The target was a DUF4468 domain-containing protein with the sequence: MKSKLYLFAFAAMLFTACSAGKMLTTEYITQHGTRTYEASNDQIWKAVEGVLSMQGYEIAFADQEKGIINTKQKILGAVGSANPYSYQVVSTGIYRQYLIRITHEGSHCTVVLKPRVFQGNADISDQAVWRLDGPEGEQALFEKFFKELEGLL

The starting design was an 88-residue minibinder: MSEEERLEKMEESLLEYFIEVIEKSGYKNPEKGKKLVRPLVKALIEMIVELKENGEPADVEIIAIIPLDPDDIEAKLYRGYPPKDRDN

Folding the sequences together gives this model.
């Protein structure tokens, strides 16, 4: 890897759309990335680890007492650009990391799934939903995560 | 190095990287992804040559391969904006 990286916003060409409500805000995560289950902490913890394994995420840090799981970054795709005058090519990976919080109160456990998205070293999470929003955008990935989680409970 | 050689090198570099990403992303049918990305990279190279011949601004972004589903892969080509001047 060499050369400077130039980060450019994709979105300028896809604009107009009022996709502001699909940004990875706290409210968006609360609505789509939070689920509560009547299950023990151990059941939920094992199920979350299972989903992460099935989806190919490695755990970078986990503390069950505090209910924290942070994954390593996983490559999702790439952006490439080319300059016909300098003949320079820049290729940058797109990565996702999950930050997961599991809390328990009585007989209930709540799971919060917070995705972070990077283009190279740049955190682009605030743009990820609408930049990656296709048939399976970040909302579809939330639904898939929790569907698989429920299948393991 | 000739222009043809430079363009071929650019094409090979982009293709190699996108193929590597396809293989690392866990896509179940990576050969389908490789078939999709090859003509897309070629189209990018043709587009930047056309822009240069027409005297258009220099920097063209974008190819994104974003595997949104392990059973499917999508590759898109967009014409980007010229880079902004560096004086921010």
């Amino acid at each position: 890897m060499k050369s400077k990286l130039y980060l450019f916003a994709f979105a300028a060409m896809l604009f107009t759309a009022c996709s502001a409500g699909k940004m990875l805000t706290t409210e968006y995560i609360t609505q789509h990335g939070t689920r509560t289950y009547e299950a023990s902490n151990d059941q939920i913890w094992k199920a979350v680890e299972g989903v992460l394994s099935m989806q190919g995420y490695e755990i970078a840090f986990a503390d069950q007492e505090k209910g924290i799981i942070n994954t390593k970054q996983k490559i999702l795709g790439a952006v490439g650009s080319a300059n016909p005058y300098s003949y320079q090519v820049v290729s940058t990976g797109i990565y996702r990391q999950y930050l997961i919080r599991i809390t328990h109160e009585g007989s209930h456990c709540t799971v919060v799934l917070k995705p972070r998205v990077f283009q190279g070293n740049a955190d682009i999470s605030d743009q990820a939903v609408w930049r990656l929003d296709g048939p399976e955008g970040e909302q579809a990935l939330f639904e898939k995560f929790f569907k698989e989680l429920e299948g393991l409970l | 190095m000739s222009e043809e050689e430079r363009l071929e090198k650019m094409e090979e570099s982009l293709l190699e990287y996108f193929i590597e990403v396809i293989e690392k992303s866990g896509y179940k049918n990576p050969e389908k992804g490789k078939k999709l990305v090859r003509p897309l990279v070629k189209a990018l190279i043709e587009m930047i040559v056309e822009l240069k011949e027409n005297g258009e601004p220099a920097d063209v972004e974008i190819i994104a391969i974003i595997p949104l589903d392990p059973d499917d892969i999508e590759a898109k080509l967009y014409r980007g904006y010229p880079p902004k001047d560096r004086d921010n």

The site centred on target strands K74–N83 and Y87–I94 and the P84–Y85 loop between them. Binder helix 1 laid M10, L14, Y17, F18 and V21 across these strands, helix 2 reached the loop, and strand 1 formed backbone hydrogen bonds with target A78 and G80. All structures and effects on binding described here came from computational prediction, not from laboratory measurement.

The first design combined the binder swaps A58→F and L68→D and was predicted to boost binding. Binder A58 had touched only target Y85, whereas the phenylalanine also covered N83 and P84. Binder L68 had grazed target L132, G134 and E136, and the aspartate instead formed a salt bridge with target K144. Either the larger surface or the charge pairing may have helped, and both swaps were carried forward.

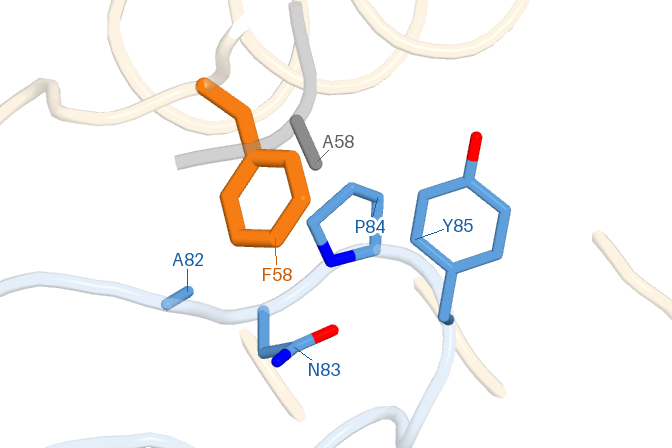
Binder A58→F is shown with target A82, N83, P84 and Y85, with the old side chain gray, the new one orange and the target residues blue. Throughout, dashed lines are the polar contacts of just the one model drawn; only those that persist from model to model count as bonds in the text.

F58→M with P83→N was predicted to diminish binding relative to the running best. The methionine only brushed target P84, giving up the ring's broad contact with the loop, while binder position 83 lost a faint contact with target Q127. Lost aromatic packing was a plausible cause, although the swaps were not separated. Neither was kept.

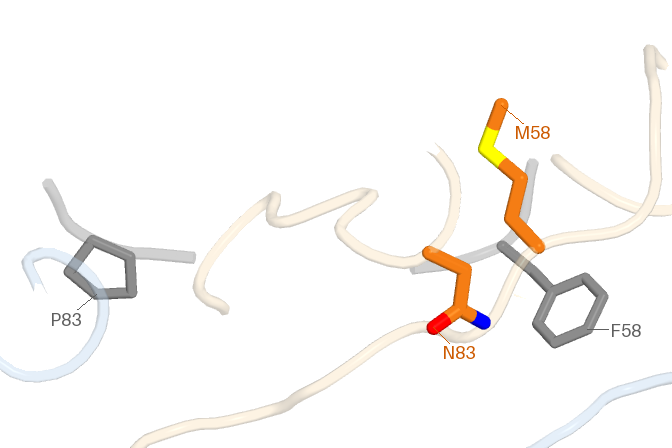
Binder F58→M and P83→N are shown with the old binder laid onto the new pose.

For A64→G with D85→E, the prediction was sharply diminished binding, and the pair was dropped. Binder G64 retained the backbone hydrogen bond to target A78, and E85 reached target Q127, where the aspartate had lacked a stable partner. Elsewhere, binder V21 and F58 lost contact with target A78 and Y85, respectively. Glycine's flexibility may have loosened strand 1, though the glutamate could also have contributed.

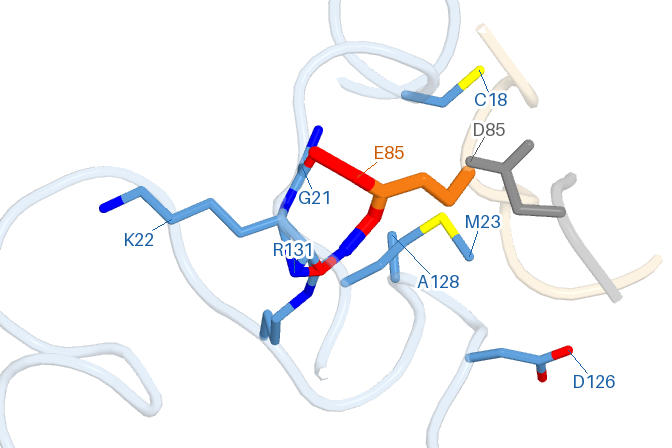
Binder D85→E is shown near target residues including K22, D126, A128 and R131.

The single swap I66→F was predicted to boost binding. Binder position 66 kept its backbone hydrogen bond to target L76, and the ring added contact with target G77. Glycine leaves the face of a strand exposed, which probably suited a flat aromatic group. Binder S25 also settled against target I75 as the pose adjusted. This design became the running best.

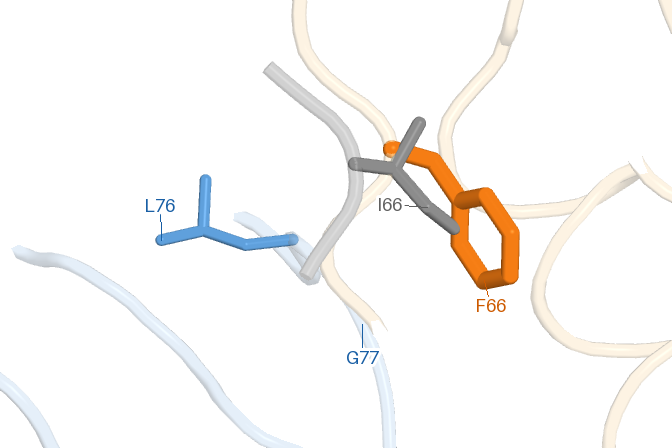
Binder I66→F is shown beside target L76 and G77.

D59→N left predicted binding essentially unchanged and was not adopted. Neither side chain had a lasting contact with the target, so the charge at this loop position appeared to matter little. A new hydrogen bond between binder Y78 and target R131 brought no evident benefit.

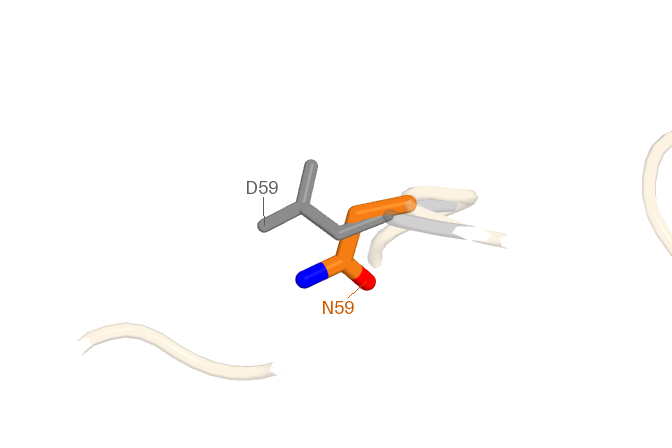
Binder D59→N is shown with no target residue close enough to be drawn.

I62→Y was predicted to diminish binding greatly, and the running best stood. The tyrosine preserved the backbone hydrogen bond to target G80, lay against target A78, V79 and G80, and hydrogen-bonded to target S91. However, binder L14 lost target G80, and binder F18 lost target A78 and G80. The bulky ring apparently gained its contacts by displacing helix 1 from the same patch.

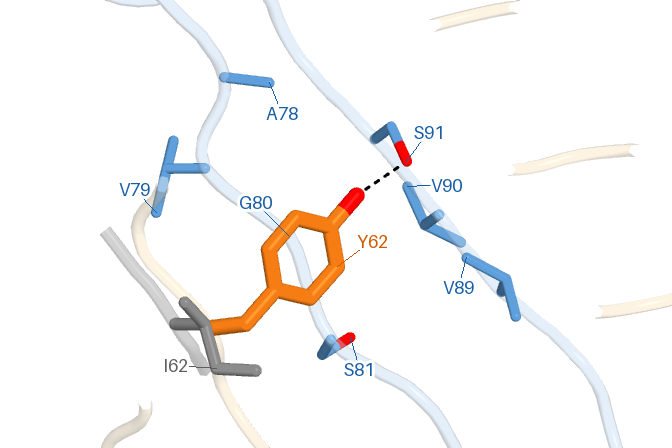
Binder I62→Y is shown with target A78–S81 and V89–S91.

Pairing I63→N with K76→R was also predicted to diminish binding greatly. Binder I63 had rested on target V79 and L132; the asparagine kept V79 but exchanged L132 for a hydrogen bond to target R131. Binder position 76 had no consistent contact before or after. The polar bond may have been a poor substitute for hydrophobic packing, but that swap was not tested alone. Both were discarded.

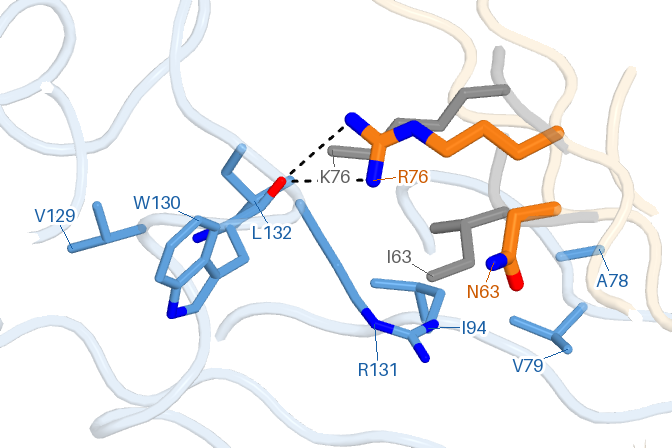
Binder I63→N and K76→R are shown with target residues including V79, R131 and L132.

A design carrying L36→N and E74→P was predicted to diminish binding and was set aside. Binder position 36 had no stable target contact in either form, and the proline lost the glutamate's glancing contacts with target L132 and D133. Binder D68 lost its salt bridge to target K74, its partner in the running best, while binder K76 gained one to target D133. Either swap may have strained the fold, since asparagine is a weak helix former and proline disrupts strands.

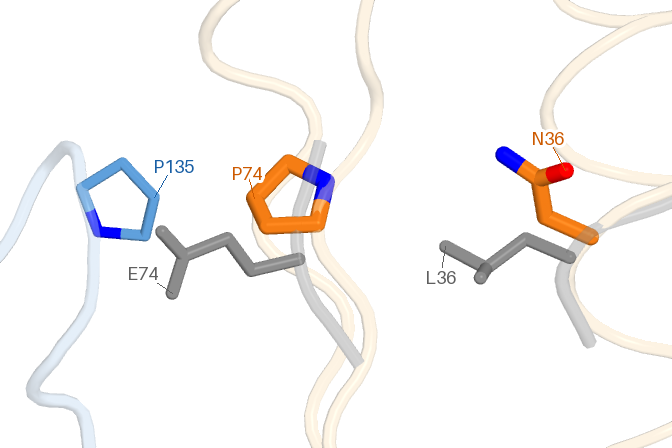
Binder E74→P and L36→N are shown with target P135, the old binder laid onto the new pose.

Predicted binding was much diminished by L40→D together with P83→K, so neither was retained. Neither position engaged the target consistently, before or after, and the contacts did not explain a loss of this size. A charge replacing leucine in helix 2 may have disturbed the binder's own packing.

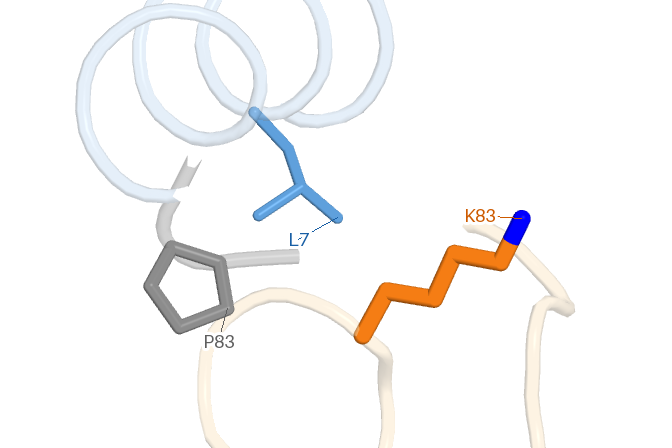
Binder P83→K is shown near target L7, the old binder laid onto the new pose.

M10→F, in helix 1, was predicted to diminish binding severely and was rejected. Binder M10 had lain against target Y87 and V89, but the new design could not be placed reliably on the target, leaving its contacts unknown. A rigid ring may not have fitted the space occupied by the flexible methionine.

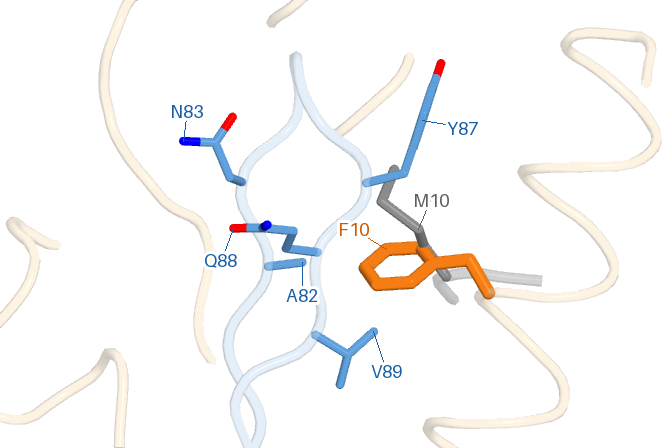
Binder M10→F is shown with target A82, N83 and Y87–V89.

Together, I63→V and I65→F made little difference to predicted binding. The valine kept target V79 and lost L132. The phenylalanine kept target I94, also lost L132, and reached L76, W130 and R131. Gains and losses may have cancelled, or this patch may tolerate several hydrophobic shapes. The running best kept both isoleucines.

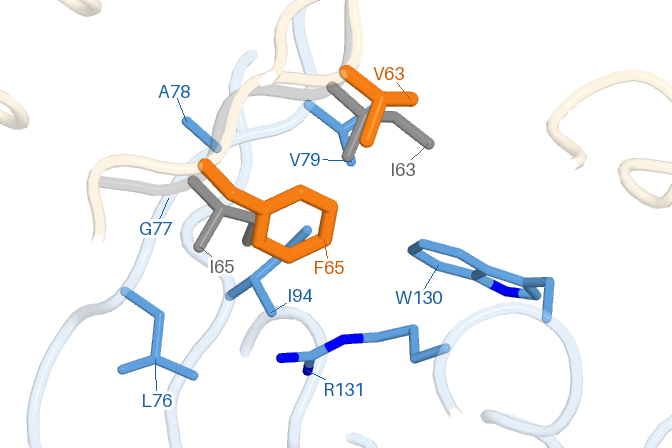
Binder I65→F and I63→V are shown with target residues including L76, V79, I94 and W130.

R6→K was predicted to leave binding about level and was not carried forward. Both side chains leaned on target Y87, suggesting that either long, positively charged residue could serve beside that ring.

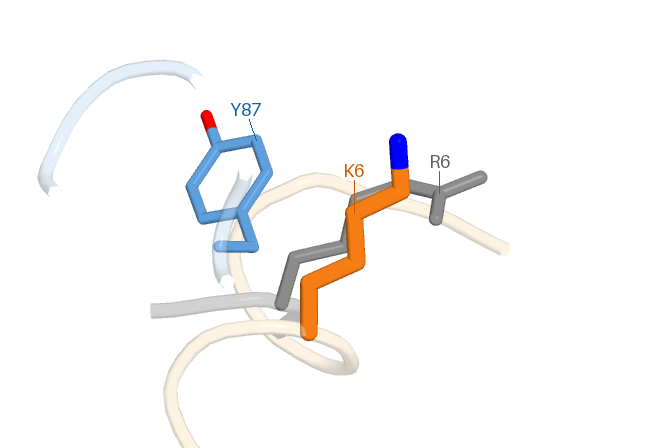
Binder R6→K is shown beside target Y87.

The combination of Y17→L and L44→Y was predicted to diminish binding. Binder Y17 had covered target A78, S91 and T92 and hydrogen-bonded to the backbone of G93; the leucine lacked that bond and lay on target V89–S91. Binder L44 had only skimmed target G80–A82, whereas the tyrosine met S81 and bonded to the A82 backbone. These gains may not have offset the loss at position 17, or the new ring may itself have upset the fit. The running best was unchanged.

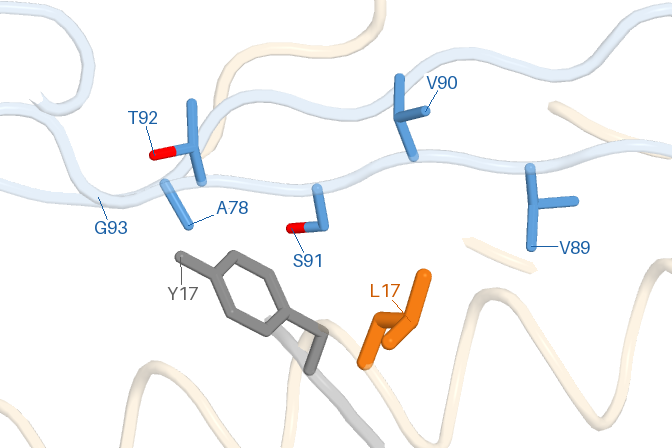
Binder Y17→L is shown with target A78 and V89–G93.

With I62→Q and I65→T, predicted binding was heavily diminished, and both swaps were dropped. Binder Q62 lost the backbone hydrogen bond to target G80 and made only marginal contact there. Binder T65 kept target L132 but no longer reached I94. Weaker strand pairing, reduced hydrophobic cover or both could have been responsible.

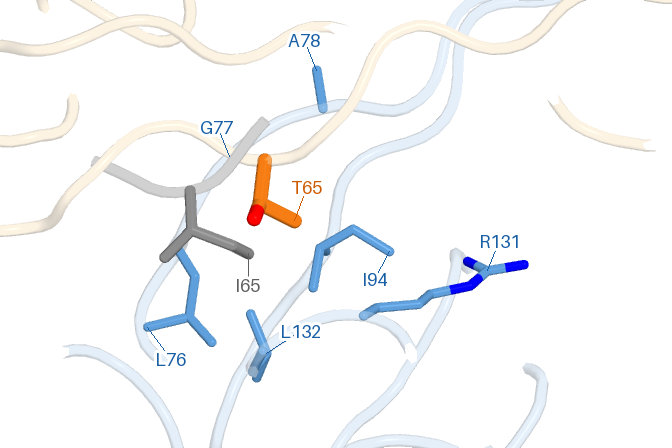
Binder I65→T is shown with target residues including L76, I94 and L132.

I48→N with I62→A was predicted to boost binding, and both entered the running best. Binder I48 had rested against target A82 and P84; the asparagine kept P84 and hydrogen-bonded to the A82 backbone. Binder A62 preserved the backbone bond to target G80. In the shifted pose, binder M10 and L44 gained target A82 and binder F18 gained target V79, although binder I65 lost target I94. The smaller alanine may have let the helices settle closer, but its effect could not be separated from that of the new hydrogen bond.

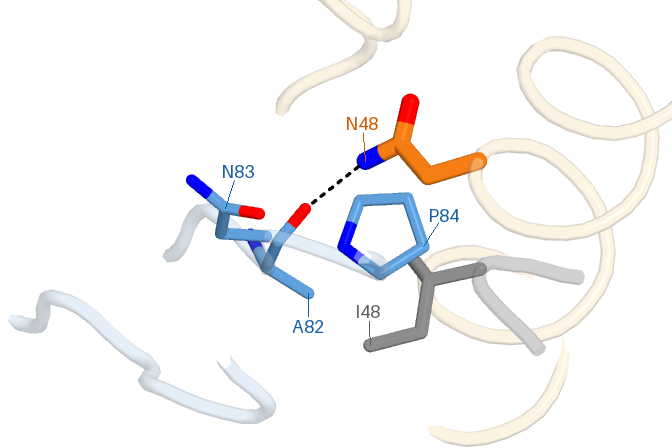
Binder I48→N is shown with target A82, N83 and P84.

The best design overall carried I48→N, A58→F, I62→A, I66→F and L68→D. It had a confidently modelled interface and was predicted to bind far better than the start. Its sequence was: MSEEERLEKMEESLLEYFIEVIEKSGYKNPEKGKKLVRPLVKALIEMNVELKENGEPFDVEAIAIFPDDPDDIEAKLYRGYPPKDRDN

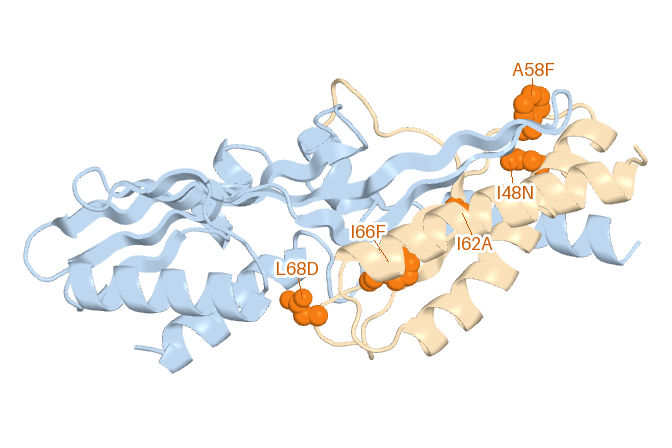
The whole final complex is shown with the target pale blue, the binder pale orange and the side chains that differ from the start as orange spheres.

The predictions favored a binder that paired its backbone at positions 62, 64 and 66 with target G80, A78 and L76, while binder M10, L14, Y17, F18 and V21 covered the face of the target strands. Along the binder strand, they favored an aromatic ring at 66 over target G77 and hydrophobic residues at 63 and 65 near target V79 and L132. Paired swaps also supported a small residue at 62, asparagine at 48 for the target A82 backbone, phenylalanine at 58 against target N83–Y85, and an acidic residue at 68 near target lysines. The predictions disfavored bulky rings at binder positions 10 and 62. Less certainly, because these came in pairs, they disfavored polar residues at 62, 63 and 65, the loss of Y17, glycine at 64, proline at 74, and polar replacements for the helix 2 leucines.